Mutations in a minibinder against a bacterial lipoyl-binding domain-containing protein

Target sequence: MAQVEGINLPDELYYQPDDHLWVRMDGTRASVGLDDLAQRSAGTVNAVRLKPPGRSIAKGKTFGTMEAGKYVGPFRAPIAGQVIEINAEVMSQPGLLNSDPYGKGWLILIEPENAARDLPDLVHGNATQTWLEKTIADWRKRGLLKG

Starting binder: SKKKKNKLENLKDQLEQFEDFYEEFLEDDDDEDEEIDVEELMRRFVIQVLKELIEINKSAKKELSYYIKKVKEEDPDPLEYFEKLKEIIEEYLQ

Here is the predicted structure of the unmutated complex.
């Protein structure tokens, strides 16, 4: 568990370092959500929109959007694959991204096209703690974090 | 002040990132994007940036509130607003 000042990033997850989306691998499938640091910086999430499942999506392509108190923008796929499920609960209850970002706040379920190609670009394992520390220090200098 | 400068630099970065997203969206001719109204999202993003600029420089509230009203009432050219916001941010950074 990577942890700084009450912000938690589980070590077993993979993190897209620019978009702050986590990836949880589970066999041939992966779930995707917004990490604890990003949800705190964005503030209260007011709307989540997700594209319908069924199509394959390339890495970096938009699969949805978020509207929060301090952020409006896209969710970009951290890995390529077929989107096989979306979380309807977060679209009806967007605050789940704030209250349970690693559980009920998940966004999409992907069947990866090529995990071996895509996962090495993500932060994972022992690197997570160092990355979190550097990111928090940088974001505080930039005014992206309150307190 | 440094705090005001840092917030402006963050807005500049957010604007650049959103502009990149918008340009990529225009290149992606995918008919199944019915759930994402990029023009409405652009309007909301521009309004959010303008509101943050008002918080940073309250003396500009009247002028920036006018732009918020225009974005809500018109069908704006997104590139025009991206350039306008960049100009305002650069002016405030000086």
């Amino acid at each position: 568990m990577a942890q700084v000042e009450g912000i938690n990033l589980p070590d077993e997850l993979y993190y897209q370092p620019d978009d702050h989306l986590w990836v949880r691998m589970d066999g041939t499938r992966a779930s995707v959500g917004l990490d604890d640091l990003a949800q705190r910086s964005a503030g209260t999430v007011n709307a989540v929109r997700l594209k319908p499942p069924g199509r394959s999506i390339a890495k970096g392509k938009t699969f949805g959007t978020m509207e929060a108190g301090k952020y409006v923008g896209p969710f970009r796929a951290p890995i390529a694959g077929q989107v096989i499920e979306i979380n309807a609960e977060v679209m009806s209850q967007p605050g789940l991204l704030n209250s349970d970002p690693y559980g009920k706040g998940w966004l999409i379920l992907i069947e990866p096209e090529n995990a071996a190609r895509d996962l090495p670009d993500l932060v994972h394992g022992n690197a997570t703690q160092t990355w979190l520390e550097k990111t928090i220090a940088d974001w505080r200098k930039r005014g992206l974090l309150k307190g | 002040s440094k705090k005001k400068k840092n917030k402006l630099e963050n807005l500049k970065d957010q604007l650049e990132q959103f502009e990149d997203f918008y340009e990529e969206f225009l290149e992606d001719d995918d008919d199944e994007d019915e759930e994402i109204d990029v023009e409405e999202l652009m309007r909301r993003f521009v309004i959010q940036v303008l509101k943050e600029l008002i918080e940073i420089n309250k003396s500009a509230k009247k002028e920036l509130s006018y732009y918020i009203k225009k974005v809500k009432e018109e069908d704006p050219d997104p590139l025009e607003y991206f350039e306008k916001l960049k100009e305002i941010i650069e002016e405030y950074l000086q």

All structures and outcomes below were predicted by computation rather than measured, and real binding may differ.

Mutant 1. N10T changed a residue in the binder's first helix that rested against target L144. Predicted recognition of the target was about equal to that of the parent sequence, which was retained. T10 still met L144, suggesting that another small polar side chain could fill the role.

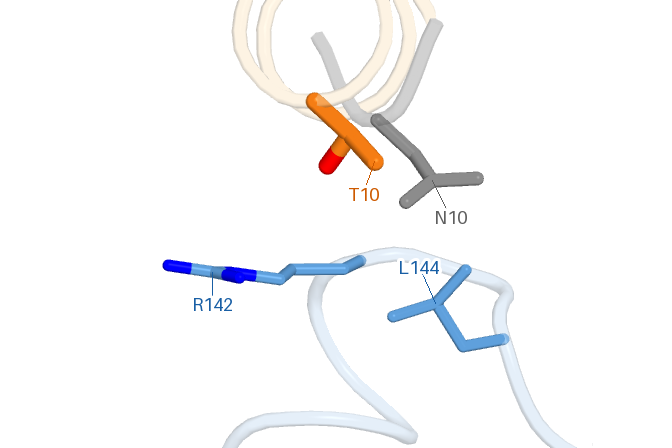
N10T beside target R142 and L144, with the old side chain gray, the new one orange and target residues blue. Each close-up shows one of several predicted models, with close polar atoms joined by dashes; some don't hold up in repeat predictions, and the text doesn't count them.

Mutant 2. N10M replaced the same neighbor of target L144. Following this mutation, the complex showed impaired predicted binding, and N10 stayed. The binder could no longer be placed reliably. Methionine might seem a natural partner for leucine, but it may have been too long or too nonpolar here.

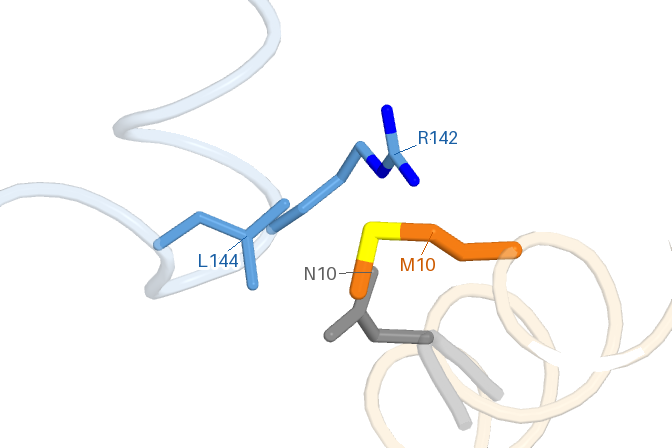
N10M with target R142 and L144.

Mutant 3. K58P altered a binder loop residue that had no consistent contact with the target. Engagement was predicted to be preserved, and the mutation was not adopted. P58 also stayed clear of the target, and the loop apparently tolerated its rigid ring. Binder F18 picked up a contact with target G73, to no evident benefit.

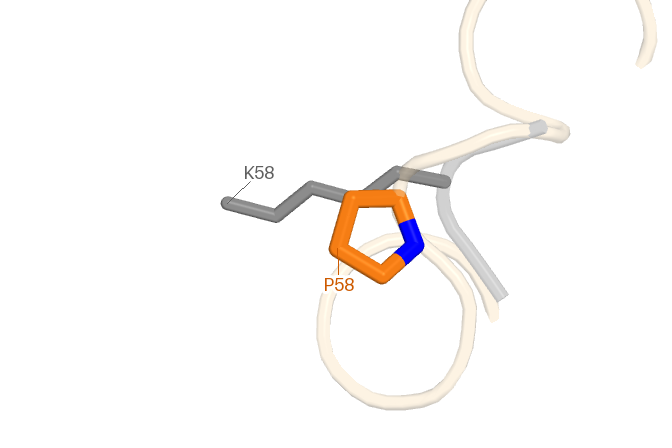
K58P, with no target residue near enough to draw.

Mutant 4. N10I put a branched hydrocarbon in place of the asparagine against target L144. Predicted recognition was poorer than in the parent sequence, and the mutation was dropped. The binding arrangement became uncertain. Since threonine is also branched and was tolerated, added bulk or lost polarity seemed the likelier cause.

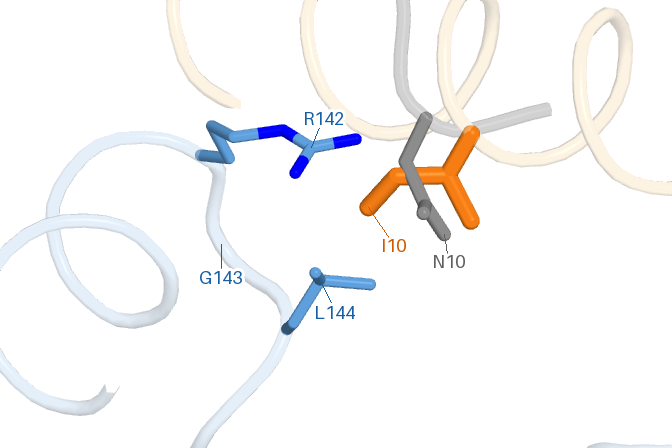
N10I with target R142, G143 and L144.

Mutant 5. D20W changed a first-helix residue that only grazed target R76. The modelled complex showed impaired binding, so D20 remained. No reliable placement emerged. The large indole may have crowded the interface, or a negative charge near the arginine may have been missed.

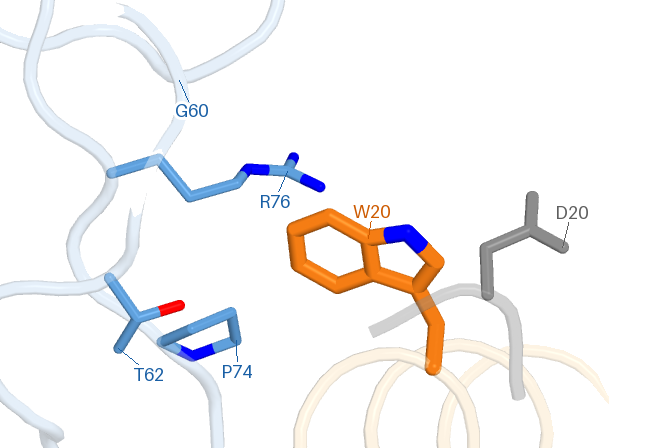
D20W with target G60, T62, P74 and R76.

Mutant 6. D28E lengthened an acidic binder loop residue that brushed target K61. Engagement was expected to be preserved, and the parent sequence was kept. E28 formed a salt bridge with target K51, but such a pairing on a flexible, probably exposed loop may be worth little.

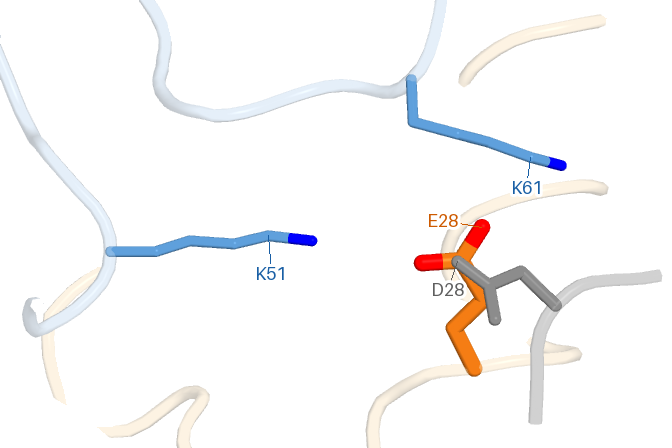
D28E with target K51 and K61.

Mutant 7. Q48V changed a residue in the binder's third helix that had only glancing contact with target G69, K70 and V72. Predicted recognition improved greatly, and this mutant became the parent sequence. V48 nestled against target K70 and V72. A compact nonpolar group probably suited the valine and the hydrocarbon stem of the lysine better than a flexible amide did.

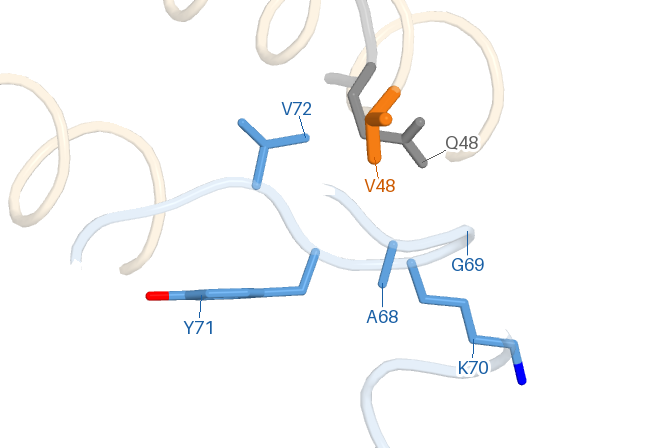
Q48V with target A68, G69, K70, Y71 and V72.

Mutant 8. K3Q removed a charge near the binder's N-terminus, where the lysine had no lasting target contact. The complex showed essentially unchanged predicted binding, and K3 was kept. Q3 found no partner either, consistent with a position outside the interface.

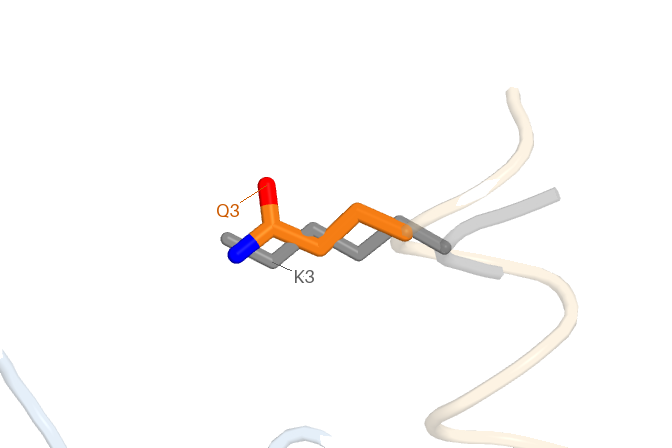
K3Q, with no target residue within drawing range.

Mutant 9. E52Q neutralized a third-helix residue, one turn beyond V48, that lightly touched target K70. Engagement was predicted to be enhanced, and the mutation joined Q48V in the parent sequence. Q52 lay against K70. Losing an acid beside a lysine might seem costly, but the glutamate had formed no salt bridge, and a neutral amide may have been easier to bury.

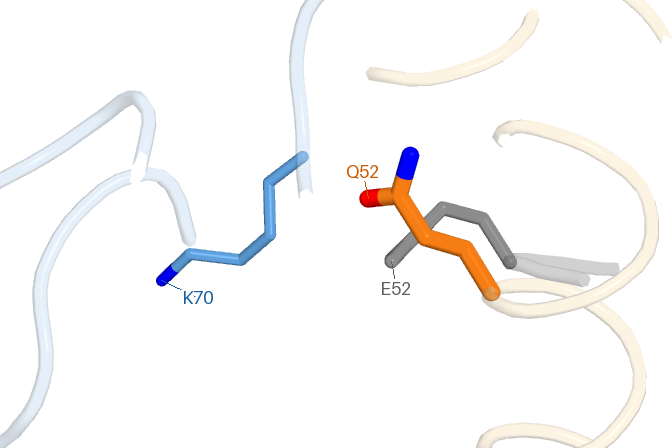
E52Q with target K70.

Mutant 10. D28E was tried in the updated parent sequence, where D28 formed a salt bridge with target K61. Predicted recognition was about the same, and D28 stayed. E28 made the same bridge, so the extra length apparently added nothing.

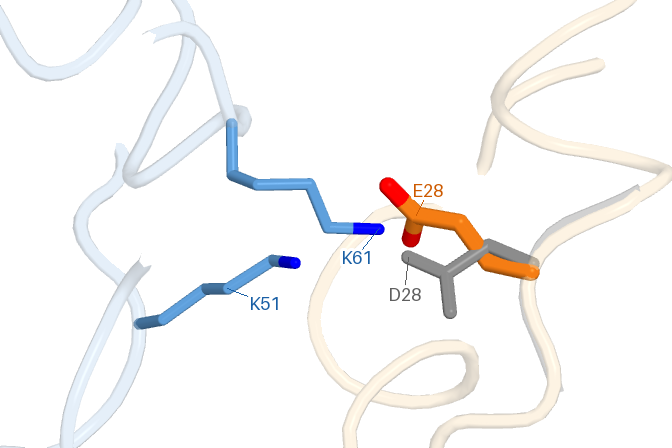
D28E with target K51 and K61.

Mutant 11. E24L replaced the first-helix glutamate that paired with target R76. The complex showed impaired predicted binding, and the mutation was set aside. L24 made no consistent target contact. The salt bridge had probably been useful, and leucine offered nothing in exchange.

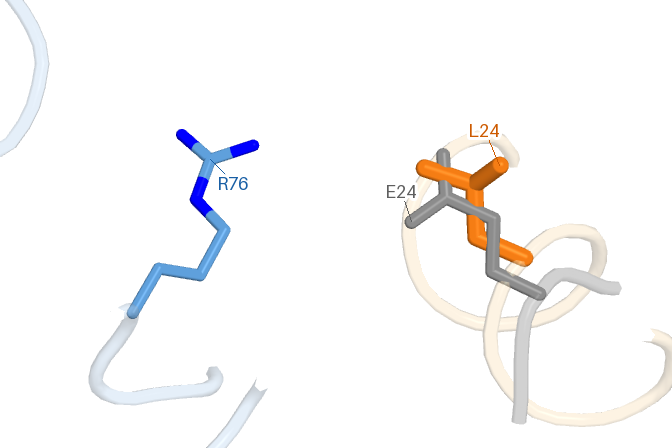
E24L with target R76.

Mutant 12. N10T was revisited, with N10 still against target L144. Engagement was again predicted to be preserved, and the parent sequence stood. T10 kept that contact and hydrogen-bonded to the backbone of target R142, while binder D33 lost its salt bridge to target K51. These shifts may have offset each other, or both may have been minor.

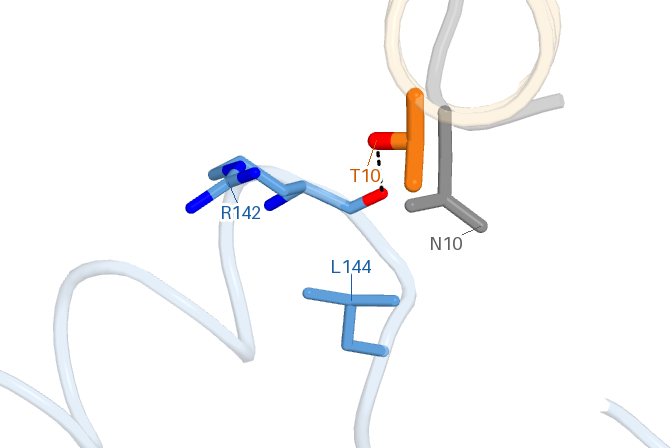
N10T with target R142 and L144.

Mutant 13. K3Q was also repeated, with K3 still lacking a regular target partner. Predicted recognition roughly matched that of the parent sequence, which was retained. Q3 made no stable contact. The bridge from binder D33 to target K51 vanished here too, suggesting that it was dispensable.

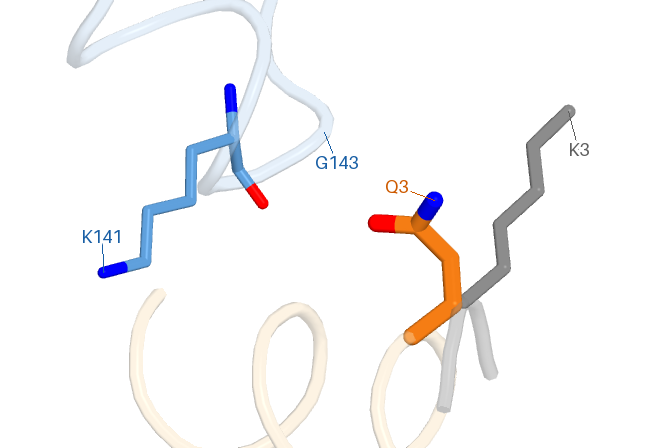
K3Q with target K141 and G143.

Mutant 14. F21P replaced a first-helix aromatic ring that sat against target T62 and P74. Predicted binding was severely impaired, and F21 was kept. The binder had no dependable position on the target. Proline both removed a broad nonpolar surface and probably disrupted the helix, and the two effects could not be separated.

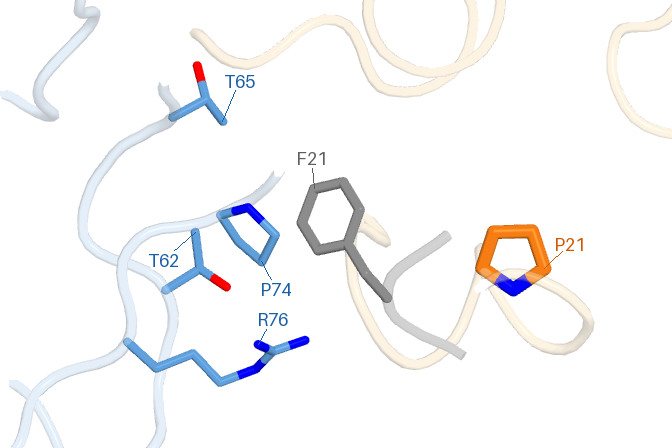
F21P with target T62, T65, P74 and R76.

Mutant 15. E35Y changed a residue in the binder's second helix that leaned on target P52. Engagement was predicted to be enhanced, and the mutation was added to the parent sequence. Y35 spread across target R49, L50, K51 and G64, probably because its flat ring could cover backbone and side-chain stems. Elsewhere, binder K7, F21 and E24 gained contacts with target G143, T65 and K61, respectively, while binder I36 left target K51. Part of the benefit may therefore have come from a wider settling of the interface.

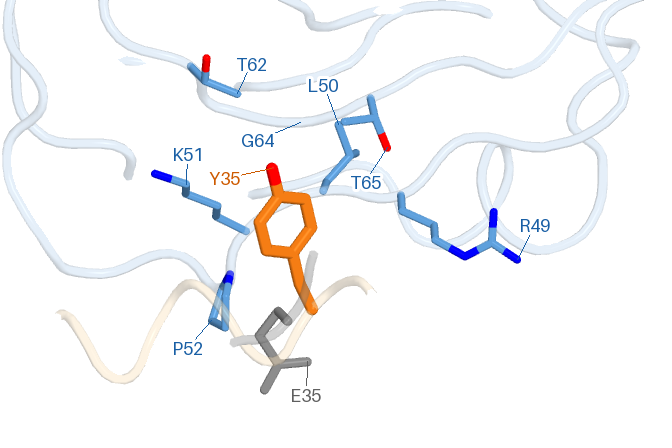
E35Y with target R49, L50, K51, P52, T62, G64 and T65.

Mutant 16. D28E was tested with D28 now paired with target K51. The modelled complex showed unchanged binding, and the mutation was not carried forward. E28 kept the salt bridge, again suggesting that either acid would serve.

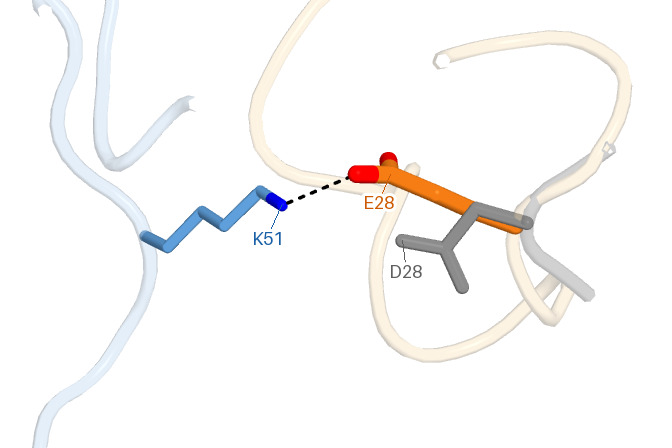
D28E with target K51.

Mutant 17. V48F enlarged the binder side chain against target K70 and V72. Predicted recognition was poorer than in the parent sequence, so V48 remained. F48 kept those contacts and reached target Y71, as did binder Q14. However, binder E24 lost its bridges to target K61 and R76, binder K7 left target G143, and binder R44 came near the like-charged target R49. The ring probably shifted the binder, gaining local contact at the expense of the overall fit.

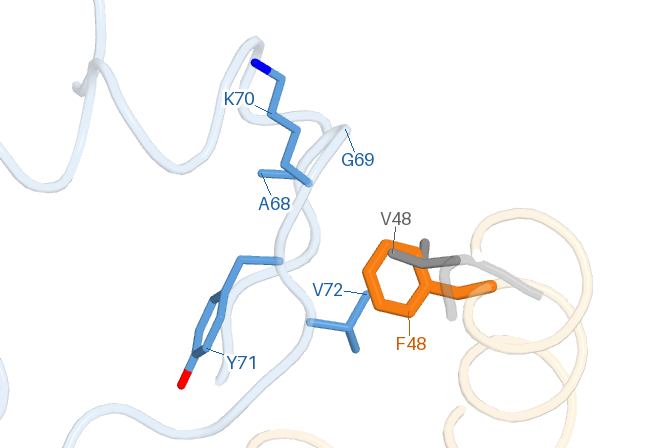
V48F with target A68, G69, K70, Y71 and V72.

Mutant 18. D13E extended the first-helix acid that formed a salt bridge with target R142. Engagement was expected to be preserved, and D13 was retained. E13 held the same bridge, the flexible arginine presumably accommodating either length.

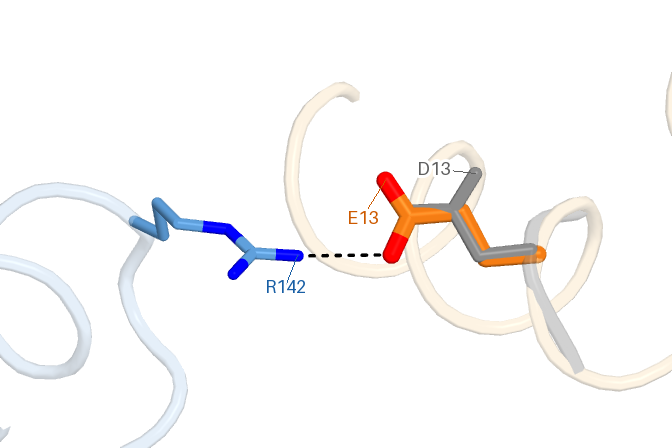
D13E with target R142.

The best design carried E35Y+Q48V+E52Q. It was predicted to bind far better than the starting binder, with a confidently modelled interface.

Final binder: SKKKKNKLENLKDQLEQFEDFYEEFLEDDDDEDEYIDVEELMRRFVIVVLKQLIEINKSAKKELSYYIKKVKEEDPDPLEYFEKLKEIIEEYLQ

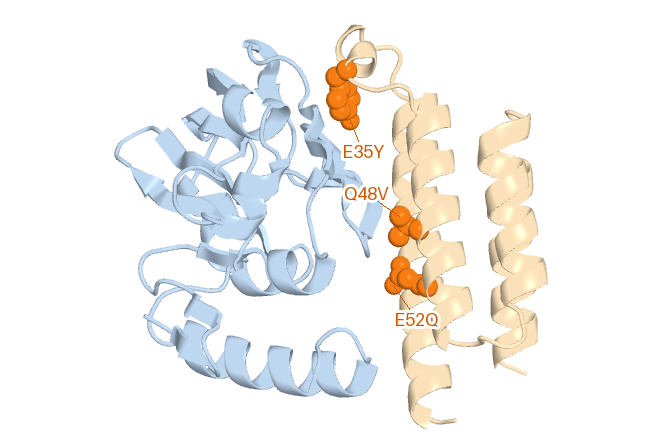
The whole final complex, with the target pale blue, the binder pale orange and the side chains that differ from the start as orange spheres.

The predictions favored close, suitably sized packing against this target. At binder position 48, compact valine against target K70 and V72 gave the largest gain, outperforming both glutamine and phenylalanine. Position 52 favored neutral glutamine, which in the final model also hydrogen-bonded to the backbone of target K70. Aromatic rings suited position 35, over target R49 to K51 and G64, and position 21, against target T62, T65 and P74. Binder L41 and F45 added nonpolar contact with target V72 but were never varied.

Among the polar positions, the predictions favored glutamate at binder position 24, paired with target K61 and R76. Either acid served at position 13, facing target R142, and at position 28, near target K51 and K61. Position 10, beside target L144, suited small polar asparagine or threonine. The changes to avoid, by these predictions, were larger nonpolar residues at 10, tryptophan at 20, proline at 21, leucine in place of the acid at 24, and a bulky ring at 48.